Interviewer: How does an antibody grip a surface where small hydrophobic patches lie among arginines and aspartates? That is the problem at this site on a putative bacterial pre-16S rRNA nuclease.

The target sequence is MTVDFARRRGRVLGVDLGLQRTGLALSDELGLTTRGLDNLVPRSRAEDVAFLVALCREHGVVDVAVGLPLMPRSGDDSPMARRARGFAAALDDALKAAGLDVFVHLVDERGTSKEAAQRLVASDTKKRRRKELIDSEAARLLTEDVLARRR

The starting antibody Fv is VH: QVQLVESGGGVVQPGRSLRLSCAASGFSFKFYHMHWVRQAPGKGLEWVAVMRAYRGGTDYVDSVKGRFTISRDNSKNTLYLQMNRLRAEDTAVYYCAREDFVEGPNDPYDQDAGLDVWGQGTTVTVSS VL: DIQMTQSPSSLSASVGDRVTITCRASQGISNDLGWYQQKPGKAPKRLIYAASSLESGVPSRFSGSGSGTEFTLTISSVQPEDFVTYYCLQYSRSRFTFGGGTKVEIK

Predicted starting complex, target first:
Amino acid sequence: MTVDFARRRGRVLGVDLGLQRTGLALSDELGLTTRGLDNLVPRSRAEDVAFLVALCREHGVVDVAVGLPLMPRSGDDSPMARRARGFAAALDDALKAAGLDVFVHLVDERGTSKEAAQRLVASDTKKRRRKELIDSEAARLLTEDVLARRR
Amino acid sequence: QVQLVESGGGVVQPGRSLRLSCAASGFSFKFYHMHWVRQAPGKGLEWVAVMRAYRGGTDYVDSVKGRFTISRDNSKNTLYLQMNRLRAEDTAVYYCAREDFVEGPNDPYDQDAGLDVWGQGTTVTVSS
Amino acid sequence: DIQMTQSPSSLSASVGDRVTITCRASQGISNDLGWYQQKPGKAPKRLIYAASSLESGVPSRFSGSGSGTEFTLTISSVQPEDFVTYYCLQYSRSRFTFGGGTKVEIK
Repeated sequence: MTVDFARRRGRVLGVDLGLQRTGLALSDELGLTTRGLDNLVPRSRAEDVAFLVALCREHGVVDVAVGLPLMPRSGDDSPMARRARGFAAALDDALKAAGLDVFVHLVDERGTSKEAAQRLVASDTKKRRRKELIDSEAARLLTEDVLARRR
Repeated sequence: QVQLVESGGGVVQPGRSLRLSCAASGFSFKFYHMHWVRQAPGKGLEWVAVMRAYRGGTDYVDSVKGRFTISRDNSKNTLYLQMNRLRAEDTAVYYCAREDFVEGPNDPYDQDAGLDVWGQGTTVTVSS
Repeated sequence: DIQMTQSPSSLSASVGDRVTITCRASQGISNDLGWYQQKPGKAPKRLIYAASSLESGVPSRFSGSGSGTEFTLTISSVQPEDFVTYYCLQYSRSRFTFGGGTKVEIK
């Protein structure tokens, strides 16, 4: 049996939920590159979901990667993982209600913030600037995880 | 319309097996923790098991551990309960229930809220 | 496991009476407690979540209070449809636990 991993056409949006800032990243249409977007300052779940639905429509997003911060060792649920699941569920419902064909993925993000910080240090980014970019870099890693699944 | 519908109940002899199903519709099933709760005739509610939304996390009441297996198939929006080595005390109405997400006053994204949506139940009778 | 002691197991009341039902948890559960109503032959219905938050569509005569280990459901003026069974549920741990139930009967 030949399994054809045909490339999905359209962008991937990465979402790294946080209490103070939500990191965002977006791929190009072919899934070859990713870039960080401005952080979202959380409001209500409904408002933030509506913002992301509009973003998905505007940019032709076909996949959303929502980070899932499970407990480091056990992989059990955590307060932050619960927030991620509730957000993903609400986003999925809103995308369907808007008539958009977008798949919402939960992506295990254990270690993602550490890897994002390491990338920024490797790029010789100043310490203050690294703090500003850590959330969007973590979101880029989530975006890249989904893109890798297309191959 | 959010809905849960159980099926697969019946009358069986002790030591036999049954598999219950719970069909979900009207919500994004794959993101919700799902539960089984049972009620023996004339008795109170007893929590049986949970199936987490990811990584297949499960937990069970002690009286069924090792005999019952909860599982889910997100592609079919269906929760299952495989019940092996059934005993007379397993006789009950079995309910499927969804674990809720609500906004709280201190966290607009998350508040633990318990079980919000229940199915109508399916009856399991274990008798010789 | 957390034990939930619900009392009384039954009570009698007349229409219009104030009814109080209590649940005690064997360990602290913060406000991770819900109250459920069950009519004969029907699935339970959530009335209260987070100890005191009223479910949408539930009449305002129902209220919940408490935190930690002691919780109360109050029906301020019981109505004919309220003569059914009530359960508390703790959901503070992965294993949920119901109270034993309280049957509210017409006097």

Designer: All structures and outcomes here come from computational prediction, not measurement. H: and L: mark the antibody's heavy and light chains, each numbered sequentially, and unprefixed residues belong to the target.

Interviewer: We begin with H:F31R. H:Phe31 rests against Ala88, Ala89, Asp92, Val104 and Leu106. What happens?

Designer: It scores far below the starting design and is dropped. No reliable binding arrangement emerges, probably because this largely nonpolar patch cannot compensate for burying a charge.

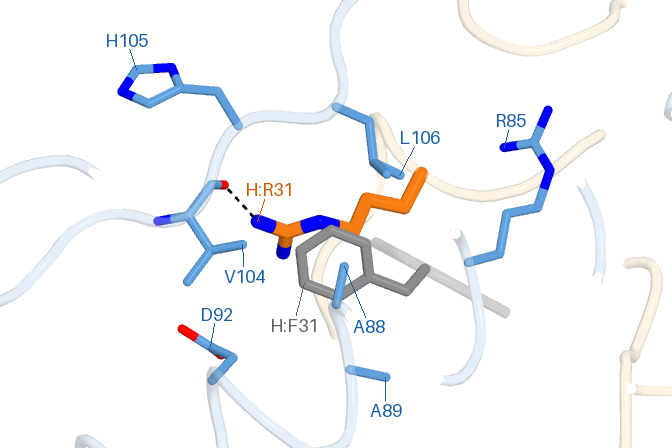
H:F31R near Ala88, Val104 and Leu106, with the old side chain gray, the new one orange and target residues blue. In every panel, a dashed line is a polar contact in that particular model; the description keeps to bonds found in a majority of the models.

Interviewer: What about H:K30R + H:Y54F? H:Lys30 hydrogen-bonds to the Val104 backbone, while H:Tyr54 touches Leu68 and Leu70 and hydrogen-bonds to Asp77.

Designer: The pair comes out ahead in the prediction and becomes the parent sequence, the base for further substitutions. H:Arg30 keeps the backbone bond, meets Phe103 and forms a salt bridge with Asp92, despite nearby Lys96. H:Phe54 shifts to Leu106. Either the charge pairing or the ring's new seat could explain the gain.

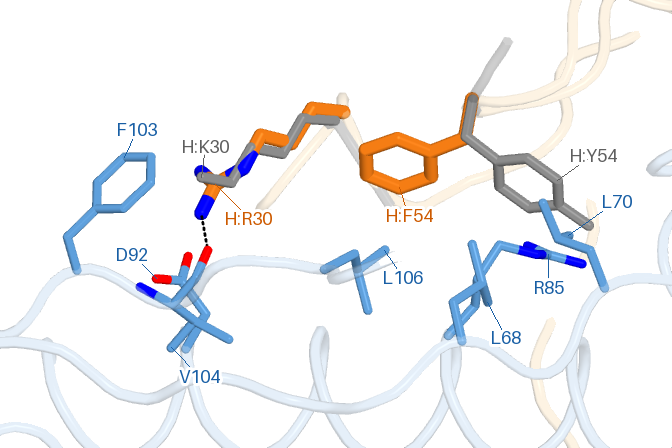
H:K30R + H:Y54F with Leu68, Asp92, Phe103 and Leu106.

Interviewer: And H:S28D, where the serine hydrogen-bonds to Asp92 and Asp93?

Designer: That is expected to reduce affinity sharply, so serine stays. The complex cannot be modelled with confidence. Repulsion is the likely cause, since a carboxylate replaces a hydrogen-bond donor beside two acids.

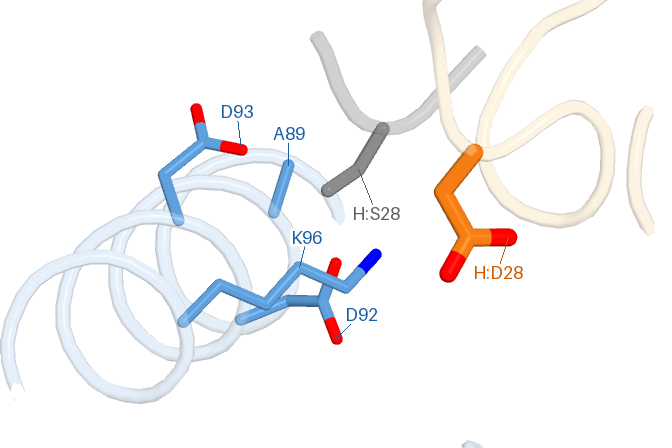
H:S28D beside Asp92, Asp93 and Lys96.

Interviewer: H:F54M replaces the ring lying against Leu106. How does it fare?

Designer: It is predicted to be harmless but no better, and is not kept. Methionine reaches both Leu68 and Leu106, suggesting that a flexible hydrophobic chain can stand in for the ring.

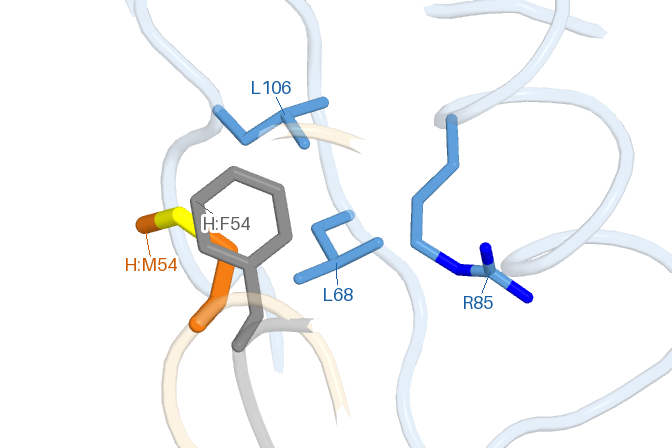
H:F54M with Leu68, Arg85 and Leu106.

Interviewer: Take H:R55Y + H:Y109S. H:Arg55 touches Leu70 and pairs with Asp108, close to Arg110. H:Tyr109 lies among Leu17, Arg45, Arg83 and Phe87 and hydrogen-bonds to Asp48.

Designer: The pair scores about level with the parent sequence, which stands. H:Tyr55 covers Leu68, Leu70 and Val107 and bonds to the backbones of Leu106 and Asp108. H:Ser109 only grazes Leu19 and Arg83. A gain at one position may offset a loss at the other.

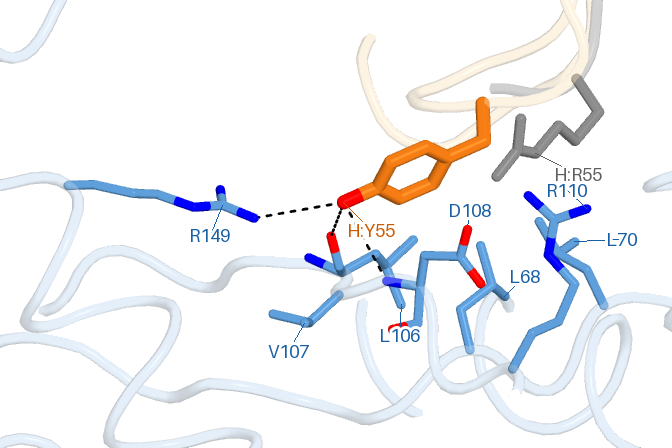
H:R55Y with Leu68, Leu70, Leu106 and Asp108.

Interviewer: What of H:F27H + H:F31Y? H:Phe27 hardly reaches Asp93, while H:Phe31 occupies the patch around Ala88 and Leu106.

Designer: Together they are computed to be unfavorable, and both are dropped. H:His27 remains peripheral. H:Tyr31 gains a hydrogen bond to the Val104 backbone, but H:Arg30 loses its salt bridge. Accommodating the hydroxyl may cost more than it returns, though neither substitution is isolated.

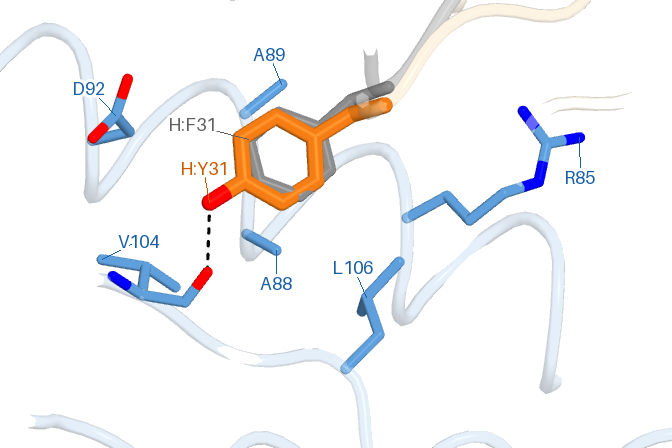
H:F31Y with Ala88, Asp92, Val104 and Leu106.

Interviewer: Now consider H:R30Y + H:V102A. H:Arg30 engages Asp92, Phe103 and Val104, and H:Val102 has no lasting contact.

Designer: This scores above the parent sequence and replaces it. The new side chains hardly explain why: H:Tyr30 holds no steady contact, and H:Ala102 just brushes Arg45. Elsewhere, Arg85 trades hydrogen bonds with H:Phe31 and H:His33 for bonds to the backbones of H:Ala53 and H:Phe54. That rearrangement may help, as may removing a positive charge near Lys96.

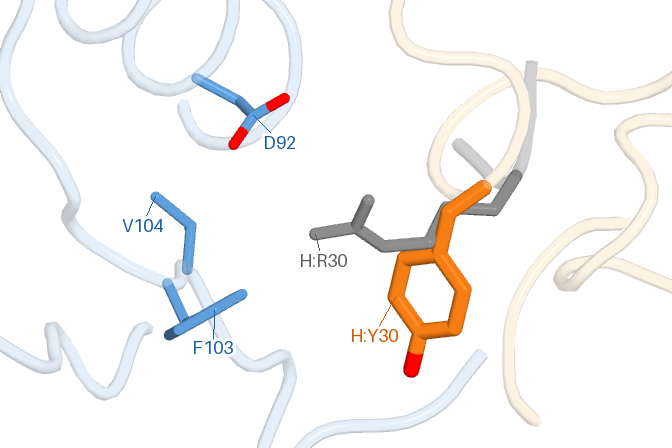
H:R30Y with Asp92, Phe103 and Val104.

Interviewer: How about H:F31L? The ring still contacts Ala88, Ala89, Asp92, Val104 and Leu106.

Designer: Leucine is expected to enhance affinity and is carried forward. It retains Ala88, Asp92 and Leu106, while H:Tyr30 now settles against Phe103 and bonds to the Val104 backbone. A smaller nonpolar residue plausibly fills the patch while leaving its neighbor room.

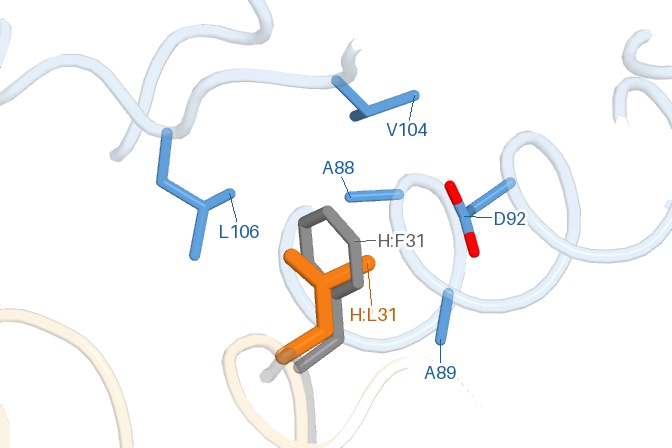
H:F31L with Ala88, Asp92, Val104 and Leu106.

Interviewer: H:L31Y + H:H33G changes that leucine and a histidine resting against Arg85. What follows?

Designer: The pair falls far behind in the prediction and is discarded. H:Tyr31 bonds to the Val104 backbone, H:Tyr30 loses its hold there, and H:Gly33 leaves Arg85 untouched. Both rounds with H:Tyr31 disturb the preceding residue, which suggests crowding, and losing the histidine may add to the cost.

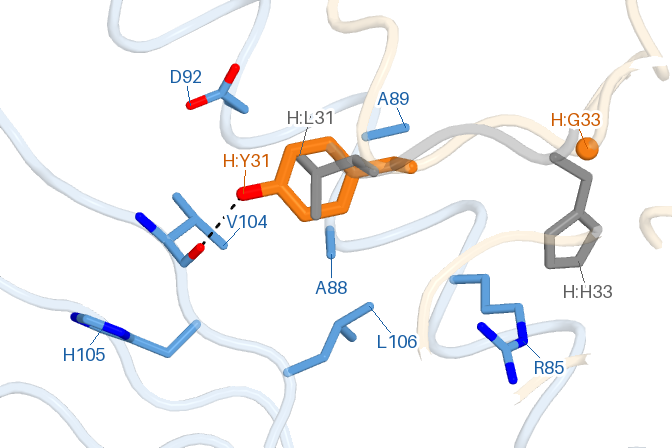
H:L31Y + H:H33G with Arg85, Ala88, Asp92 and Val104.

Interviewer: And H:Y30S + H:H33P? The tyrosine contacts Phe103 and Val104, and the histidine contacts Arg85.

Designer: These are predicted to be very harmful, so neither is kept. The antibody finds no dependable placement. Serine may give up useful packing and proline may distort the backbone, but their effects cannot be separated.

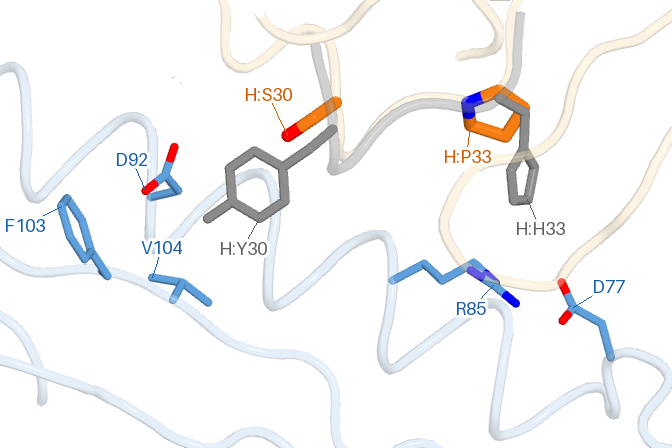
H:Y30S + H:H33P with Arg85, Phe103 and Val104.

Interviewer: Next is H:F54L + H:Y109F. H:Phe54 now touches Leu68, Leu106, Val107 and Asp108. H:Tyr109 spans Pro42, Ser44, Arg45, Arg83 and Phe87 and bonds to Asp48.

Designer: They score far below the parent sequence, which is retained. With no trustworthy structure, the cause is uncertain. Branched leucine may fit poorly where phenylalanine and methionine sit well, or a ring without its hydroxyl may bury Asp48 unpartnered.

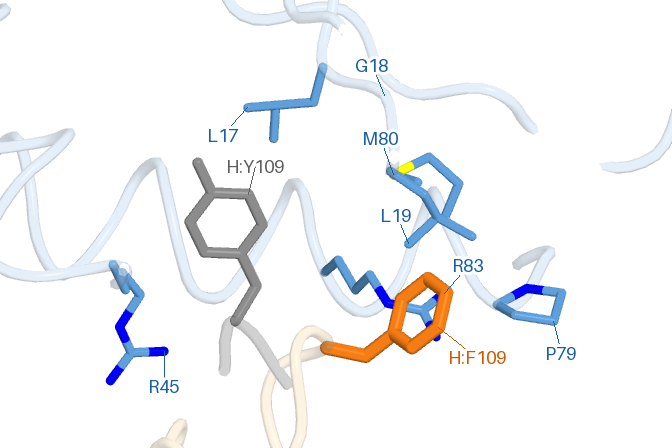
H:Y109F, laid onto the earlier design's pose, with Leu17, Arg45 and Arg83.

Interviewer: What does H:Y109L do alone, replacing that same tyrosine at Asp48?

Designer: It is computed to be neutral, and tyrosine stays. Leucine finds different partners in Leu19, Pro79 and Met80, still touching Arg83, while salt bridges from H:Glu103 to Arg45 and H:Asp107 to Arg83 disappear. New hydrophobic packing may compensate, so the Asp48 bond appears dispensable.

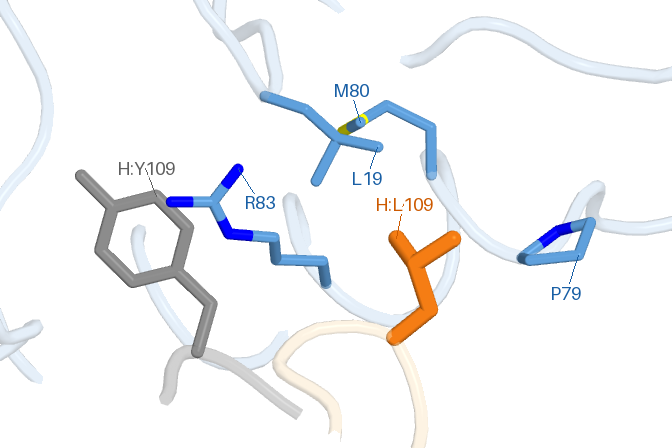
H:Y109L, with the old binder laid onto the new pose, near Leu19, Pro79, Met80 and Arg83.

Interviewer: In H:F101S, the original ring lies over Arg85, Gly86 and Ala89, and its backbone bonds to Arg45. What is the result?

Designer: Serine comes out behind in the prediction and is rejected. The backbone bond survives but the packing vanishes, probably because serine is too small to cover this stretch of helix.

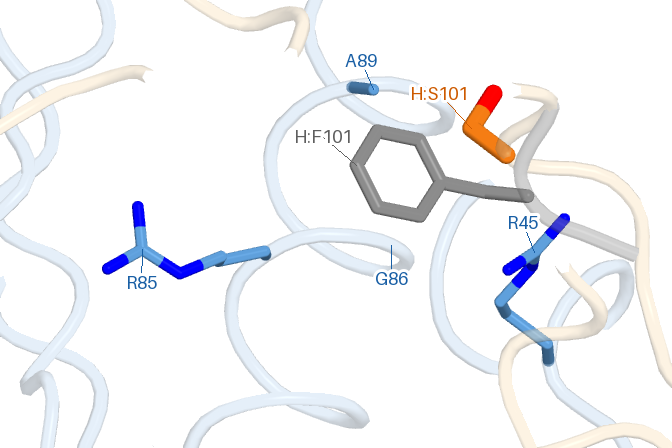
H:F101S with Arg45, Arg85, Gly86 and Ala89.

Interviewer: And H:F101M + H:D110E, changing that ring and an aspartate that leans on Arg83?

Designer: Predicted affinity is about unchanged, and the parent sequence remains. H:Met101 keeps the backbone bond and covers Arg85 and Ala89, while H:Glu110 scarcely meets Arg83. This suggests that the helix needs nonpolar bulk against it, aromatic or otherwise.

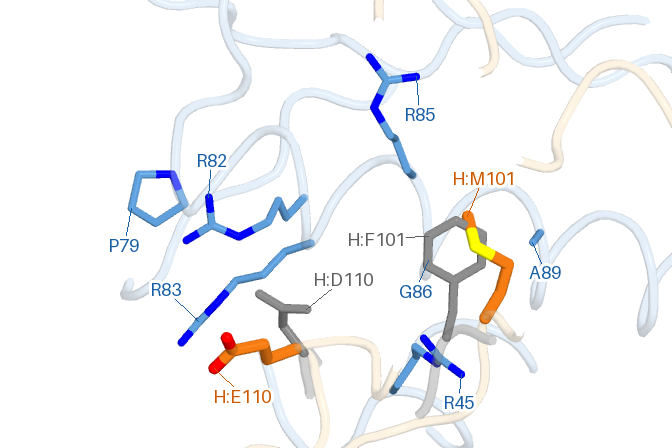
H:F101M + H:D110E with Arg45, Arg83, Arg85 and Ala89.

Interviewer: What about H:D107Q? The aspartate forms a salt bridge with Arg83.

Designer: It is predicted to be helpful and is adopted. Glutamine only skims Arg83, so local contacts do not explain the gain. Farther away, H:Ser28 bonds to Asp93 and H:Tyr30 to Asp92, although H:Leu31 and H:Phe54 shed some packing. Releasing the salt bridge may let the antibody settle differently.

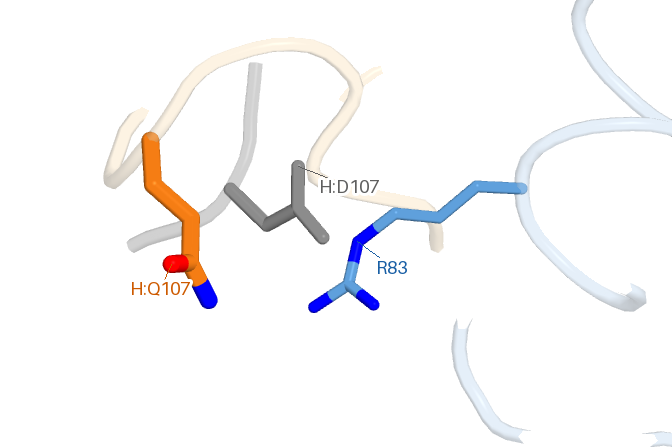
H:D107Q beside Arg83.

Interviewer: Which design is best overall?

Designer: That one, which scores far above the start and has a confidently predicted interface. It carries H:K30Y + H:F31L + H:Y54F + H:V102A + H:D107Q.

Its sequence is VH: QVQLVESGGGVVQPGRSLRLSCAASGFSFYLYHMHWVRQAPGKGLEWVAVMRAFRGGTDYVDSVKGRFTISRDNSKNTLYLQMNRLRAEDTAVYYCAREDFAEGPNQPYDQDAGLDVWGQGTTVTVSS VL: DIQMTQSPSSLSASVGDRVTITCRASQGISNDLGWYQQKPGKAPKRLIYAASSLESGVPSRFSGSGSGTEFTLTISSVQPEDFVTYYCLQYSRSRFTFGGGTKVEIK

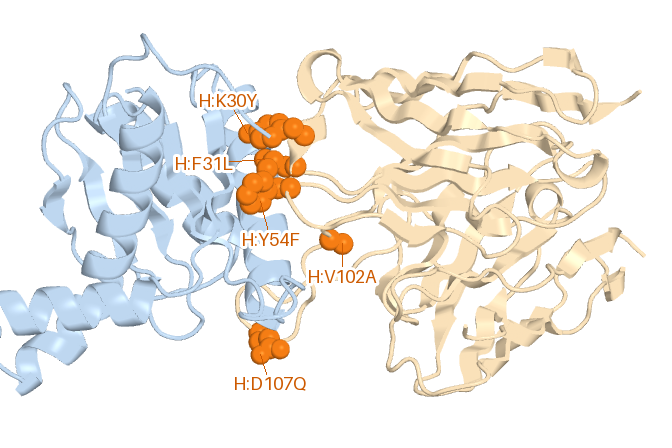
The whole final complex, with the target pale blue, the binder pale orange and side chains that differ from the start as orange spheres.

Interviewer: So what does this target want from a binder?

Designer: The predictions favor an interface carried by the heavy chain. H:Ser28 offers a neutral hydrogen-bond donor to Asp92 and Asp93, and compact, nonpolar H:Leu31 sits against Leu106, with H:Tyr30 reaching Phe103 and Val104. Phenylalanine or methionine suits both H:54, beside Leu68 and Leu106, and H:101, over Arg85 and Ala89. H:109 accepts tyrosine or leucine, and H:107 prefers glutamine to aspartate despite the lost salt bridge.

They disfavor an acid at H:28, arginine at H:31 and serine at H:101. Tyrosine at H:31, replacing H:His33, and H:F54L + H:Y109F also look risky, though that evidence comes only from paired substitutions.